# Side-chain changes at the interface of a minibinder and a Hyphomicrobiales transcriptional regulator

The starting design was a 63-residue helical minibinder set against a transcriptional regulator from Hyphomicrobiales, possibly a single domain of it.

Target sequence: MRLTRQTNYAIRILMYCAANTDRLSRVGEIASAYNVSELFLFKILQPLVEAKFVQTVRGRNGGIRLARPAREITLRAVVEVTEESFAMAECFETGAVDCPLIDSCALNAALREALNAFLNTLGGYTIEGLVNSSGAIHHRLGLGVPAPAPALAAALN

Starting binder sequence: VDLEEIYRIAEAFDDRGRRIFRELLREYEEARRGRDGDDDDDEELLREFLRLFRFIHDFFRDD

A model of the two together, with the target as the first chain:
Amino acid sequence: MRLTRQTNYAIRILMYCAANTDRLSRVGEIASAYNVSELFLFKILQPLVEAKFVQTVRGRNGGIRLARPAREITLRAVVEVTEESFAMAECFETGAVDCPLIDSCALNAALREALNAFLNTLGGYTIEGLVNSSGAIHHRLGLGVPAPAPALAAALN
Amino acid sequence: VDLEEIYRIAEAFDDRGRRIFRELLREYEEARRGRDGDDDDDEELLREFLRLFRFIHDFFRDD
């Protein structure tokens, strides 16, 4: 099982916006930070806007920002929006009414339990938590860093 | 849908918007050629293209 490139960049877009809460994030800035085309980002943004994780501001000075607090956006919620299917077996799609074998029903139950554990694990992680756990994230994304308060400390080296 | 009208709308935007719309149209035309003969796939492809085109168009609109 592999999460799509779309899901990977959806999480990255949300992390960028969460690290850049002081102002709108421009789509061109995000594209440059992640070295991808703006068209690719718009493809990712469309479902994020529809699900109300991101809001857009139109116009020449427009951009995007989180539509919800980063602490309220779980990885599970994002993945459920950006992944088309989690069907791990055909029987996820047909239902249990016509299951011909008890072993097939037991397998379906085991695979559903594994899927729920995967999603529940992702439900324990938030966009805010990921940003806080990422060292030097402002520098890595090319975002403005607040004026260095310990400029004196740097000068003593 | 009339692709010439879509091209005309795309050319009315600034340089940045125009580049993005041209790229989108190019991708749509390439995907269409790769899917010859399947009407259901062609309709779904067009629907996805129009949704994205409208989304980008609304983003670049001035109020």

All structures and binding outcomes were predicted from modelled complexes, and none was measured.

The binder's second helix lay across target Leu39, flanked by salt bridges to target Glu38 and Lys43. Its third helix surrounded target Phe42 with hydrophobic side chains, and its tail met the target loop containing Arg58, Gly59 and Arg60.

## The third helix and its neighbours

Round 1 introduced E23L/R51K/L52G/F59L. Binder Glu23 had touched target Leu39, Arg51 had hydrogen-bonded to target Gln46, Leu52 had covered target Phe42 and Lys43, and Phe59 had nestled among target Val27, Phe42, Thr56 and Gly63. With these mutations, predicted binding fell sharply. No reliable pose emerged, though shrinking two hydrophobic anchors together was a plausible cause.

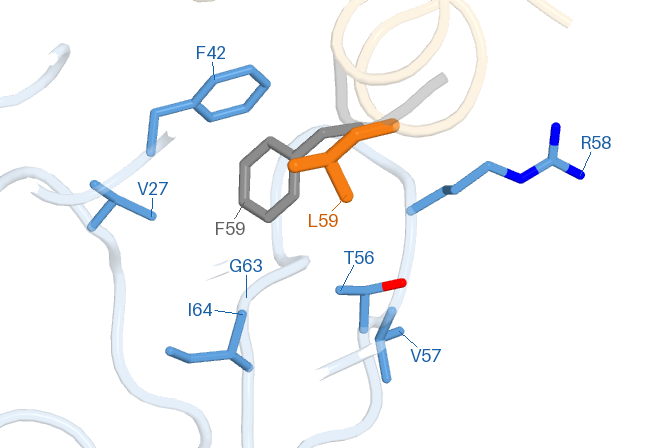
F59L near target Val27, Phe42 and Thr56, with the old side chain gray, the new one orange and target residues blue. Each close-up shows one of several predicted models, with close polar atoms joined by dashes; the discussion ignores those that don't recur across predictions.

Round 2 tested L52Y/F59Y/D62G, altering both anchors beside target Phe42 and binder Asp62, which had paired with target Arg60. Computed affinity was essentially flat. Binder Tyr59 hydrogen-bonded to the target Val27 backbone, and Tyr52 shifted onto target Lys43 and Gln46. Losing the salt bridge and binder Arg51's hydrogen bond may have offset any benefit. The starting design was retained.

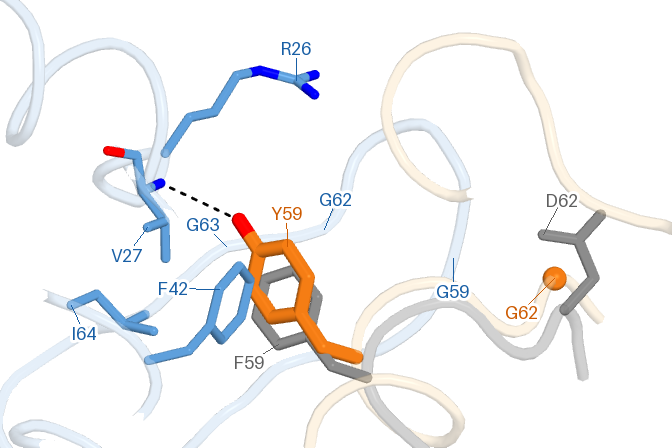
F59Y/D62G with target Val27, Phe42 and Gly59.

Round 3 made L46F/F55V/R61E/D63Q. Binder Leu46 had no stable target contact, whereas Phe55 spanned target Phe42, Leu45, Gln46, Val49 and Thr56. Binder Arg61 lay near target Arg58, with which Asp63 paired. The variant was predicted to bind much less tightly. Binder Val55 reached only target Phe42 and Gln46, while Glu61 took over the salt bridge. No single mutation could be blamed.

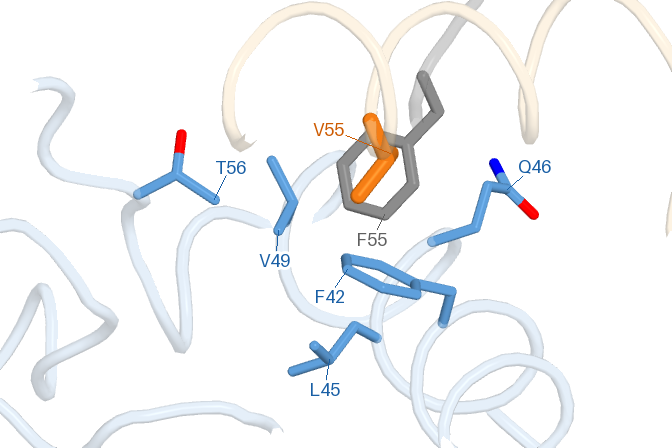
F55V with target Phe42, Leu45, Gln46 and Val49.

In round 4, E27L/F59Q/R61F replaced binder Glu27, the partner of target Lys43, along with Phe59 beside target Val27 and Arg61 near target Arg58. The model showed a large loss of affinity. The Lys43 salt bridge vanished, and binder Gln59 contacted only target Thr56, while Phe60 moved toward the vacated site. A polar amide probably suited this hydrophobic hollow poorly.

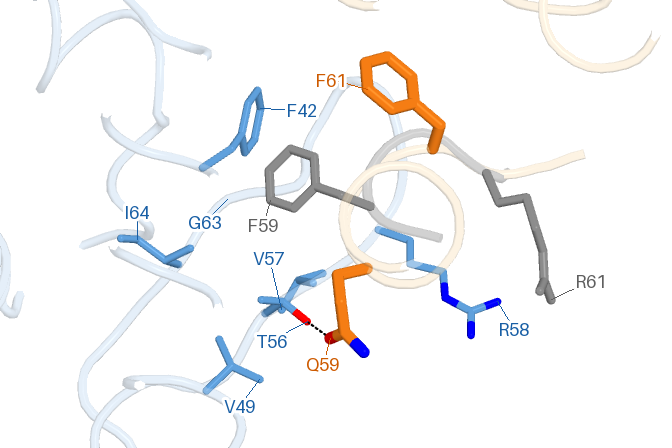
F59Q/R61F with target Phe42, Thr56 and Arg58.

Round 5, R16K/L24I/R61K/D63T, changed binder Arg16, paired with target Glu38, Leu24 on target Leu39, and both tail residues facing target Arg58. Predicted binding dropped steeply. Binder Lys16 kept the salt bridge, but Thr63 made no lasting contact, and Ile20 and Glu23 left target Leu39. Even conservative mutations had apparently unseated the second helix.

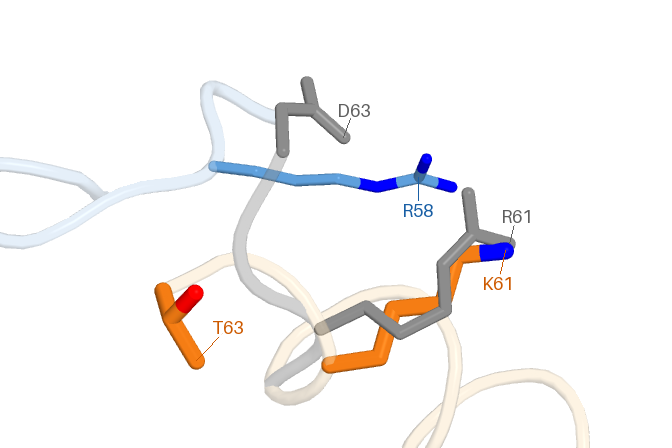
R61K/D63T with target Arg58.

Round 6 applied F55I/F59W/D63N to two binder rings on target Phe42 and the aspartate paired with target Arg58. Affinity was computed to be far lower. Binder Trp59 added target Ile64, but Ile55 covered less surface, Leu52 left target Phe42 and Arg51 lost its hydrogen bond. The bulky indole may have displaced the helix.

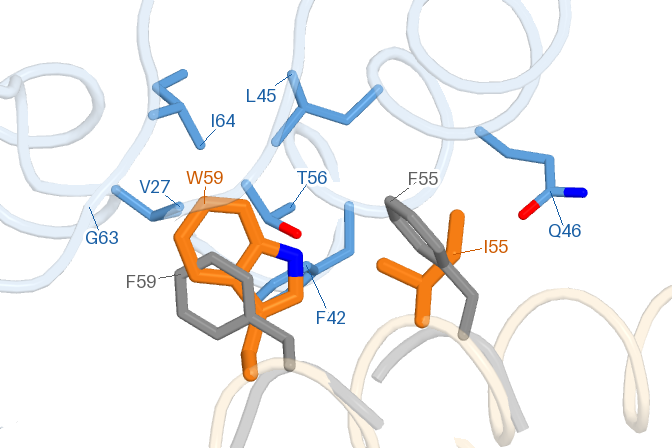
F55I/F59W with target Val27, Phe42, Gln46 and Ile64.

Round 7 combined R16G/E23F/I56V/R61V, at binder positions that had faced target Glu38, Leu39, Phe42 and Arg58, respectively. This binder was expected to hold the target much more weakly, and it could not be placed with confidence. Glycine removes a charged partner for target Glu38 and tends to destabilize helices, which may have contributed.

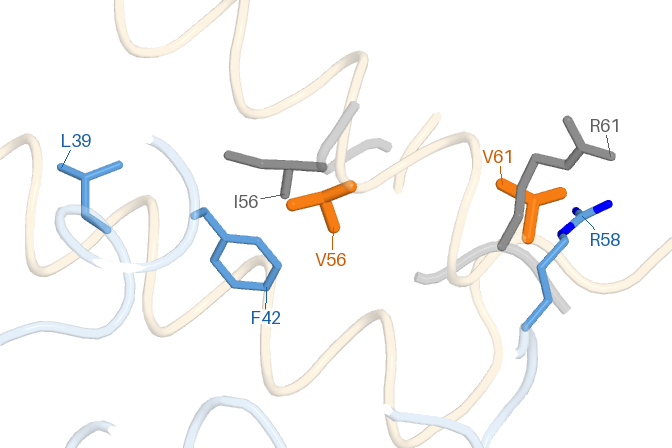
I56V/R61V with target Leu39, Phe42 and Arg58.

Round 8 introduced F55L/F59Y/D62E, again changing binder rings on target Phe42 and the partner of target Arg60. Predicted affinity was on a par with the best design so far, which was kept. Binder Leu55 held target Phe42, Leu45 and Gln46, and Tyr59 again bonded to the target Val27 backbone, while Glu62 formed no salt bridge. Position 55 apparently did not require a ring.

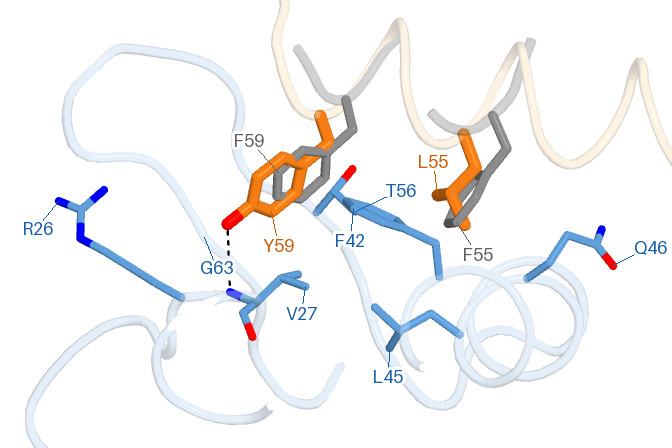
F55L/F59Y with target Val27, Phe42, Leu45 and Gln46.

## The surface around target Leu39, Lys43 and Gln46

In round 9, L24I/E27L/L52W changed binder Leu24 on target Leu39, and Glu27 and Leu52, which both met target Lys43. Modelled binding declined severely, with no dependable pose. Removing the lysine's acidic partner while adding bulk nearby could have disrupted this surface.

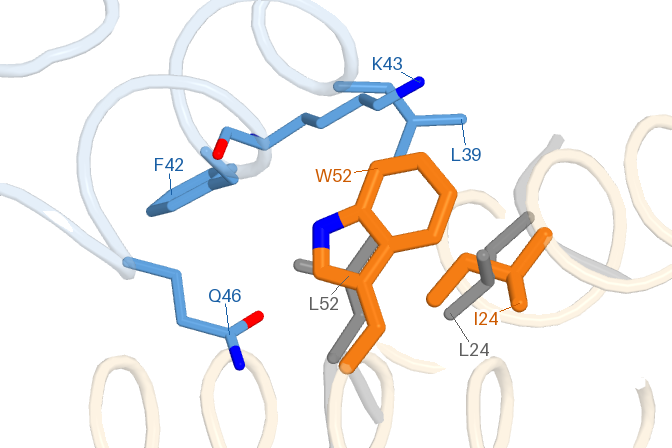
L24I/L52W with target Leu39, Phe42 and Lys43.

Round 10 tested L24A/R51N/D58P. Binder Leu24 had rested on target Leu39, Arg51 had bonded to target Gln46, and Asp58 had grazed target Arg58. The predicted affinity went down. Binder Asn51 scarcely reached the glutamine, and although Pro58 engaged the target loop, Phe59 left target Val27. Shorter side chains and a proline-distorted helix end were both plausible causes.

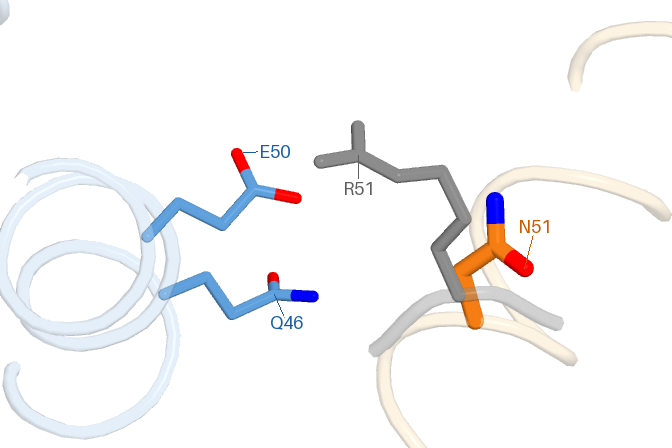
R51N with target Gln46 and Glu50.

Round 11 made R51K/F59V/R61S, at binder positions facing target Gln46, the Val27 hollow and Arg58, respectively. The variant was predicted to bind less tightly. Binder Lys51 kept the hydrogen bond and added a salt bridge to target Glu50, but Val59 touched only target Phe42. Valine was probably too small to fill the hollow.

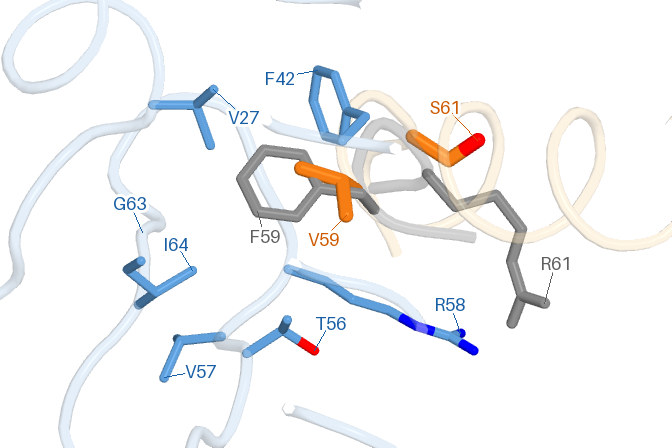
F59V/R61S with target Val27, Phe42 and Arg58.

Round 12, L24I/L52I/D62Q, replaced the binder leucines on target Leu39 and Phe42 and the aspartate paired with target Arg60. A large computed loss of affinity followed. Both isoleucines kept their partners, and only the salt bridge disappeared. Since rounds 2 and 8 had tolerated its absence, the contacts did not explain the result, though β-branched isoleucine may fit these helices less well.

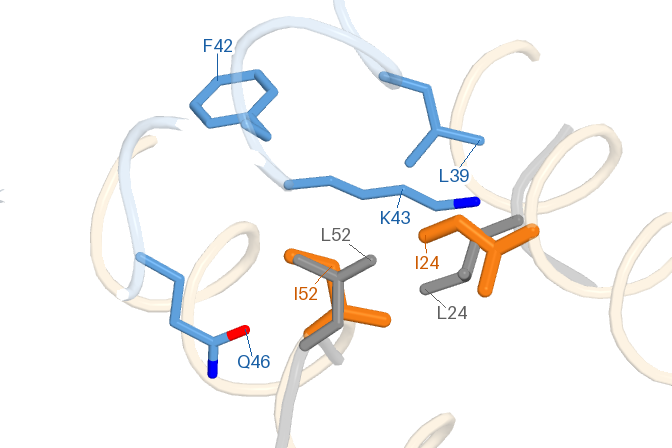
L24I/L52I with target Leu39, Phe42 and Lys43.

## The hollow at target Val27 and the adjoining loop

Round 13 introduced D58E/F59L/D63L. Binder Asp58 had brushed target Arg58, Phe59 had filled the hollow, and Asp63 had paired with the same arginine. Predicted binding stayed about level, and the mutations were not adopted. Binder Leu59 moved toward target Thr56 and Arg58, while Leu63 settled against target Phe42, Thr56, Gly63 and Ile64 and bonded backbone to backbone with target Val27. The tail leucine seemed to stand in for the missing ring.

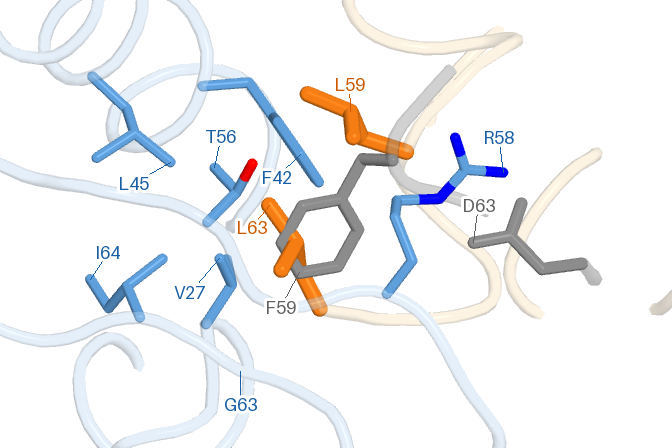
F59L/D63L with target Val27, Phe42, Thr56 and Ile64.

Round 14 applied L24Y/F59N/F60L to binder Leu24 on target Leu39 and the adjacent rings on target Phe42. Affinity was computed to be much lower. Binder Tyr24 added target Lys43 and Leu60 added target Thr56, but Asn59 contacted only that threonine. As with glutamine, an amide probably left the hollow poorly filled.

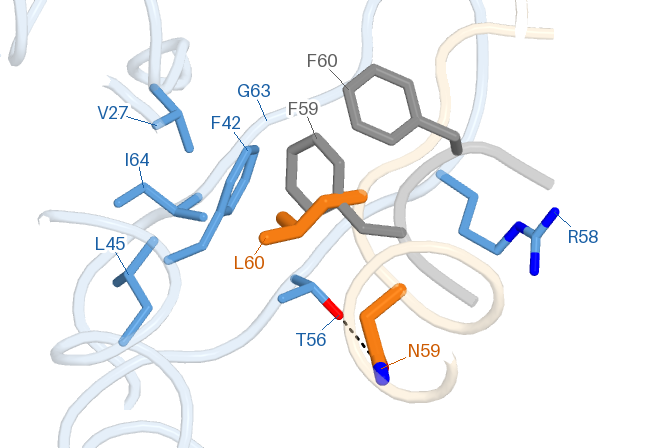
F59N/F60L with target Val27, Phe42 and Thr56.

Round 15 combined I20V/F59Y/D62G/D63Q. Binder Ile20 had touched target Glu38, Leu39 and Phe42, Phe59 had occupied the hollow, and the aspartates had paired with target Arg60 and Arg58. The variant was predicted to bind more tightly and became the best design so far. Binder Val20 kept its partners, Tyr59 bonded to the target Val27 backbone, Gly62 to target Gly59, and Gln63 to target Arg26. These hydrogen bonds may have outweighed the lost salt bridges. F59Y/D62G had brought no gain alongside L52Y in round 2, so the combination appeared to matter.

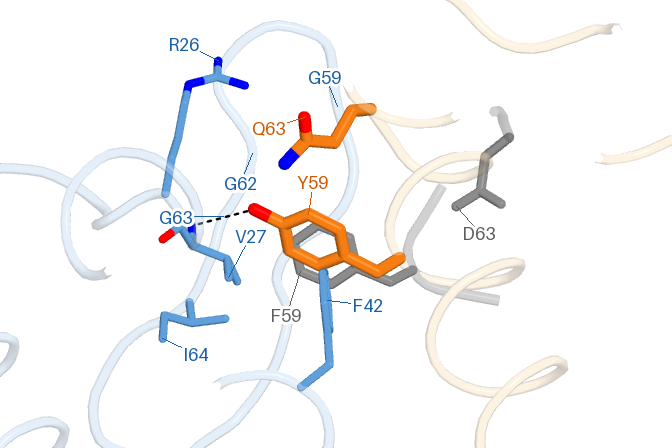
F59Y/D63Q with target Arg26, Val27 and Phe42.

## The two helices over target Phe42 and Leu39

Round 16 added L52Y/F55V/R61K to that design. Binder Leu52 had covered target Phe42 and Lys43, Phe55 had stretched from target Phe42 to Val49, and Arg61 no longer had a stable partner. The model showed a gain in affinity, and these mutations were also carried forward. Binder Tyr52 lay on target Lys43 and Gln46, Val55 on target Phe42 and Gln46, and Tyr59 now reached target Ile64, while Lys61 sat near the like-charged target Arg58. The contacts did not clearly explain the gain, but the smaller valine may have let both tyrosines settle.

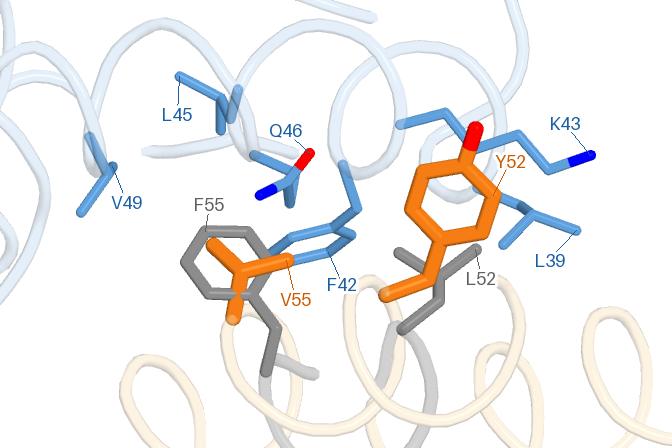
L52Y/F55V with target Phe42, Lys43 and Gln46.

In round 17, E23I/L24Q/E27M/F60Q changed binder Glu23 and Leu24 beside target Leu39, Glu27 paired with target Lys43, and Phe60 on target Phe42. Predicted binding fell far below the best design so far, and no trustworthy pose remained. Making two hydrophobic contacts polar while removing a salt bridge was the likely cause.

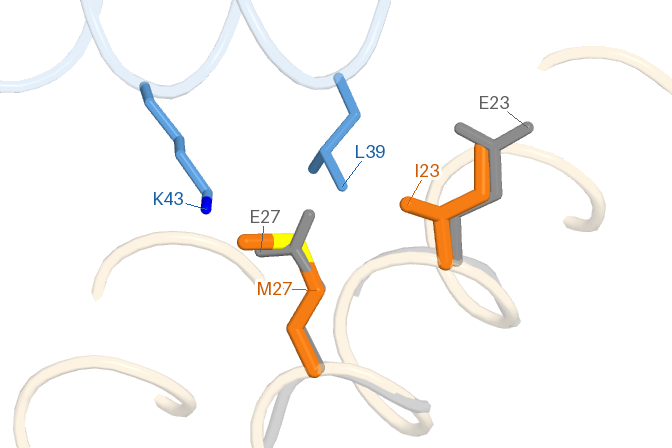
E23I/E27M with target Leu39 and Lys43, the variant laid onto the earlier design's pose.

Round 18 tested R19A/E23A/L24M/E27D. Binder Arg19 had no persistent contact, Glu23 skimmed target Leu39, Leu24 rested on it, and Glu27 paired with target Lys43. Computed affinity was markedly lower. Binder Met24 and Asp27 kept their partners, but Val20 left target Leu39 and Val55 left target Phe42. The shorter acid or the altered packing may have shifted the helices.

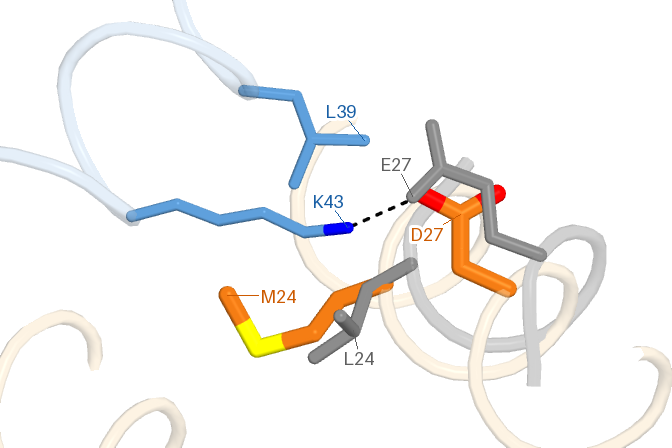
L24M/E27D with target Leu39 and Lys43.

## What the predictions favored at this site

The best design overall came from round 16 and carried I20V/L52Y/F55V/F59Y/R61K/D62G/D63Q. It was predicted to bind better than the starting design, with a confidently modelled interface.

Final binder sequence: VDLEEIYRIAEAFDDRGRRVFRELLREYEEARRGRDGDDDDDEELLREFLRYFRVIHDYFKGQ

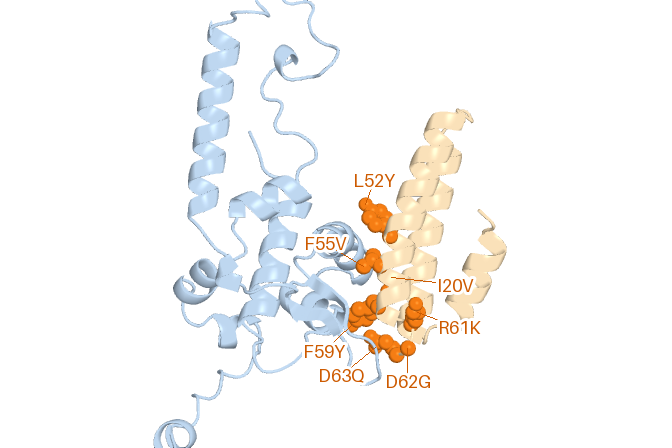
The whole final complex, with the target pale blue, the binder pale orange and side chains differing from the start as orange spheres.

The predictions favored hydrophobic cover of target Phe42 by binder positions 20, 55, 56 and 60, with tyrosine at 59 filling the hollow and bonding to the target Val27 backbone. Valine sufficed at 20, and also at 55 alongside tyrosines at 52 and 59. Binder Arg51 and Tyr52 supplied contact with target Gln46. The tail could dispense with its salt bridges, with glycine at 62 and glutamine at 63 in the preferred design.

On the second helix, the models favored binder Arg16 opposite target Glu38, Glu23 and Leu24 by target Leu39, and Glu27 opposite target Lys43. Every variant altering these residues fared worse, even with conservative mutations, although none was tested alone. With the same caveat, the predictions argued against replacing binder Arg51, Ile56 or Phe60, against glycine, isoleucine or tryptophan at 52, and against amides, valine or tryptophan at 59, where leucine held level only when a tail leucine filled the hollow.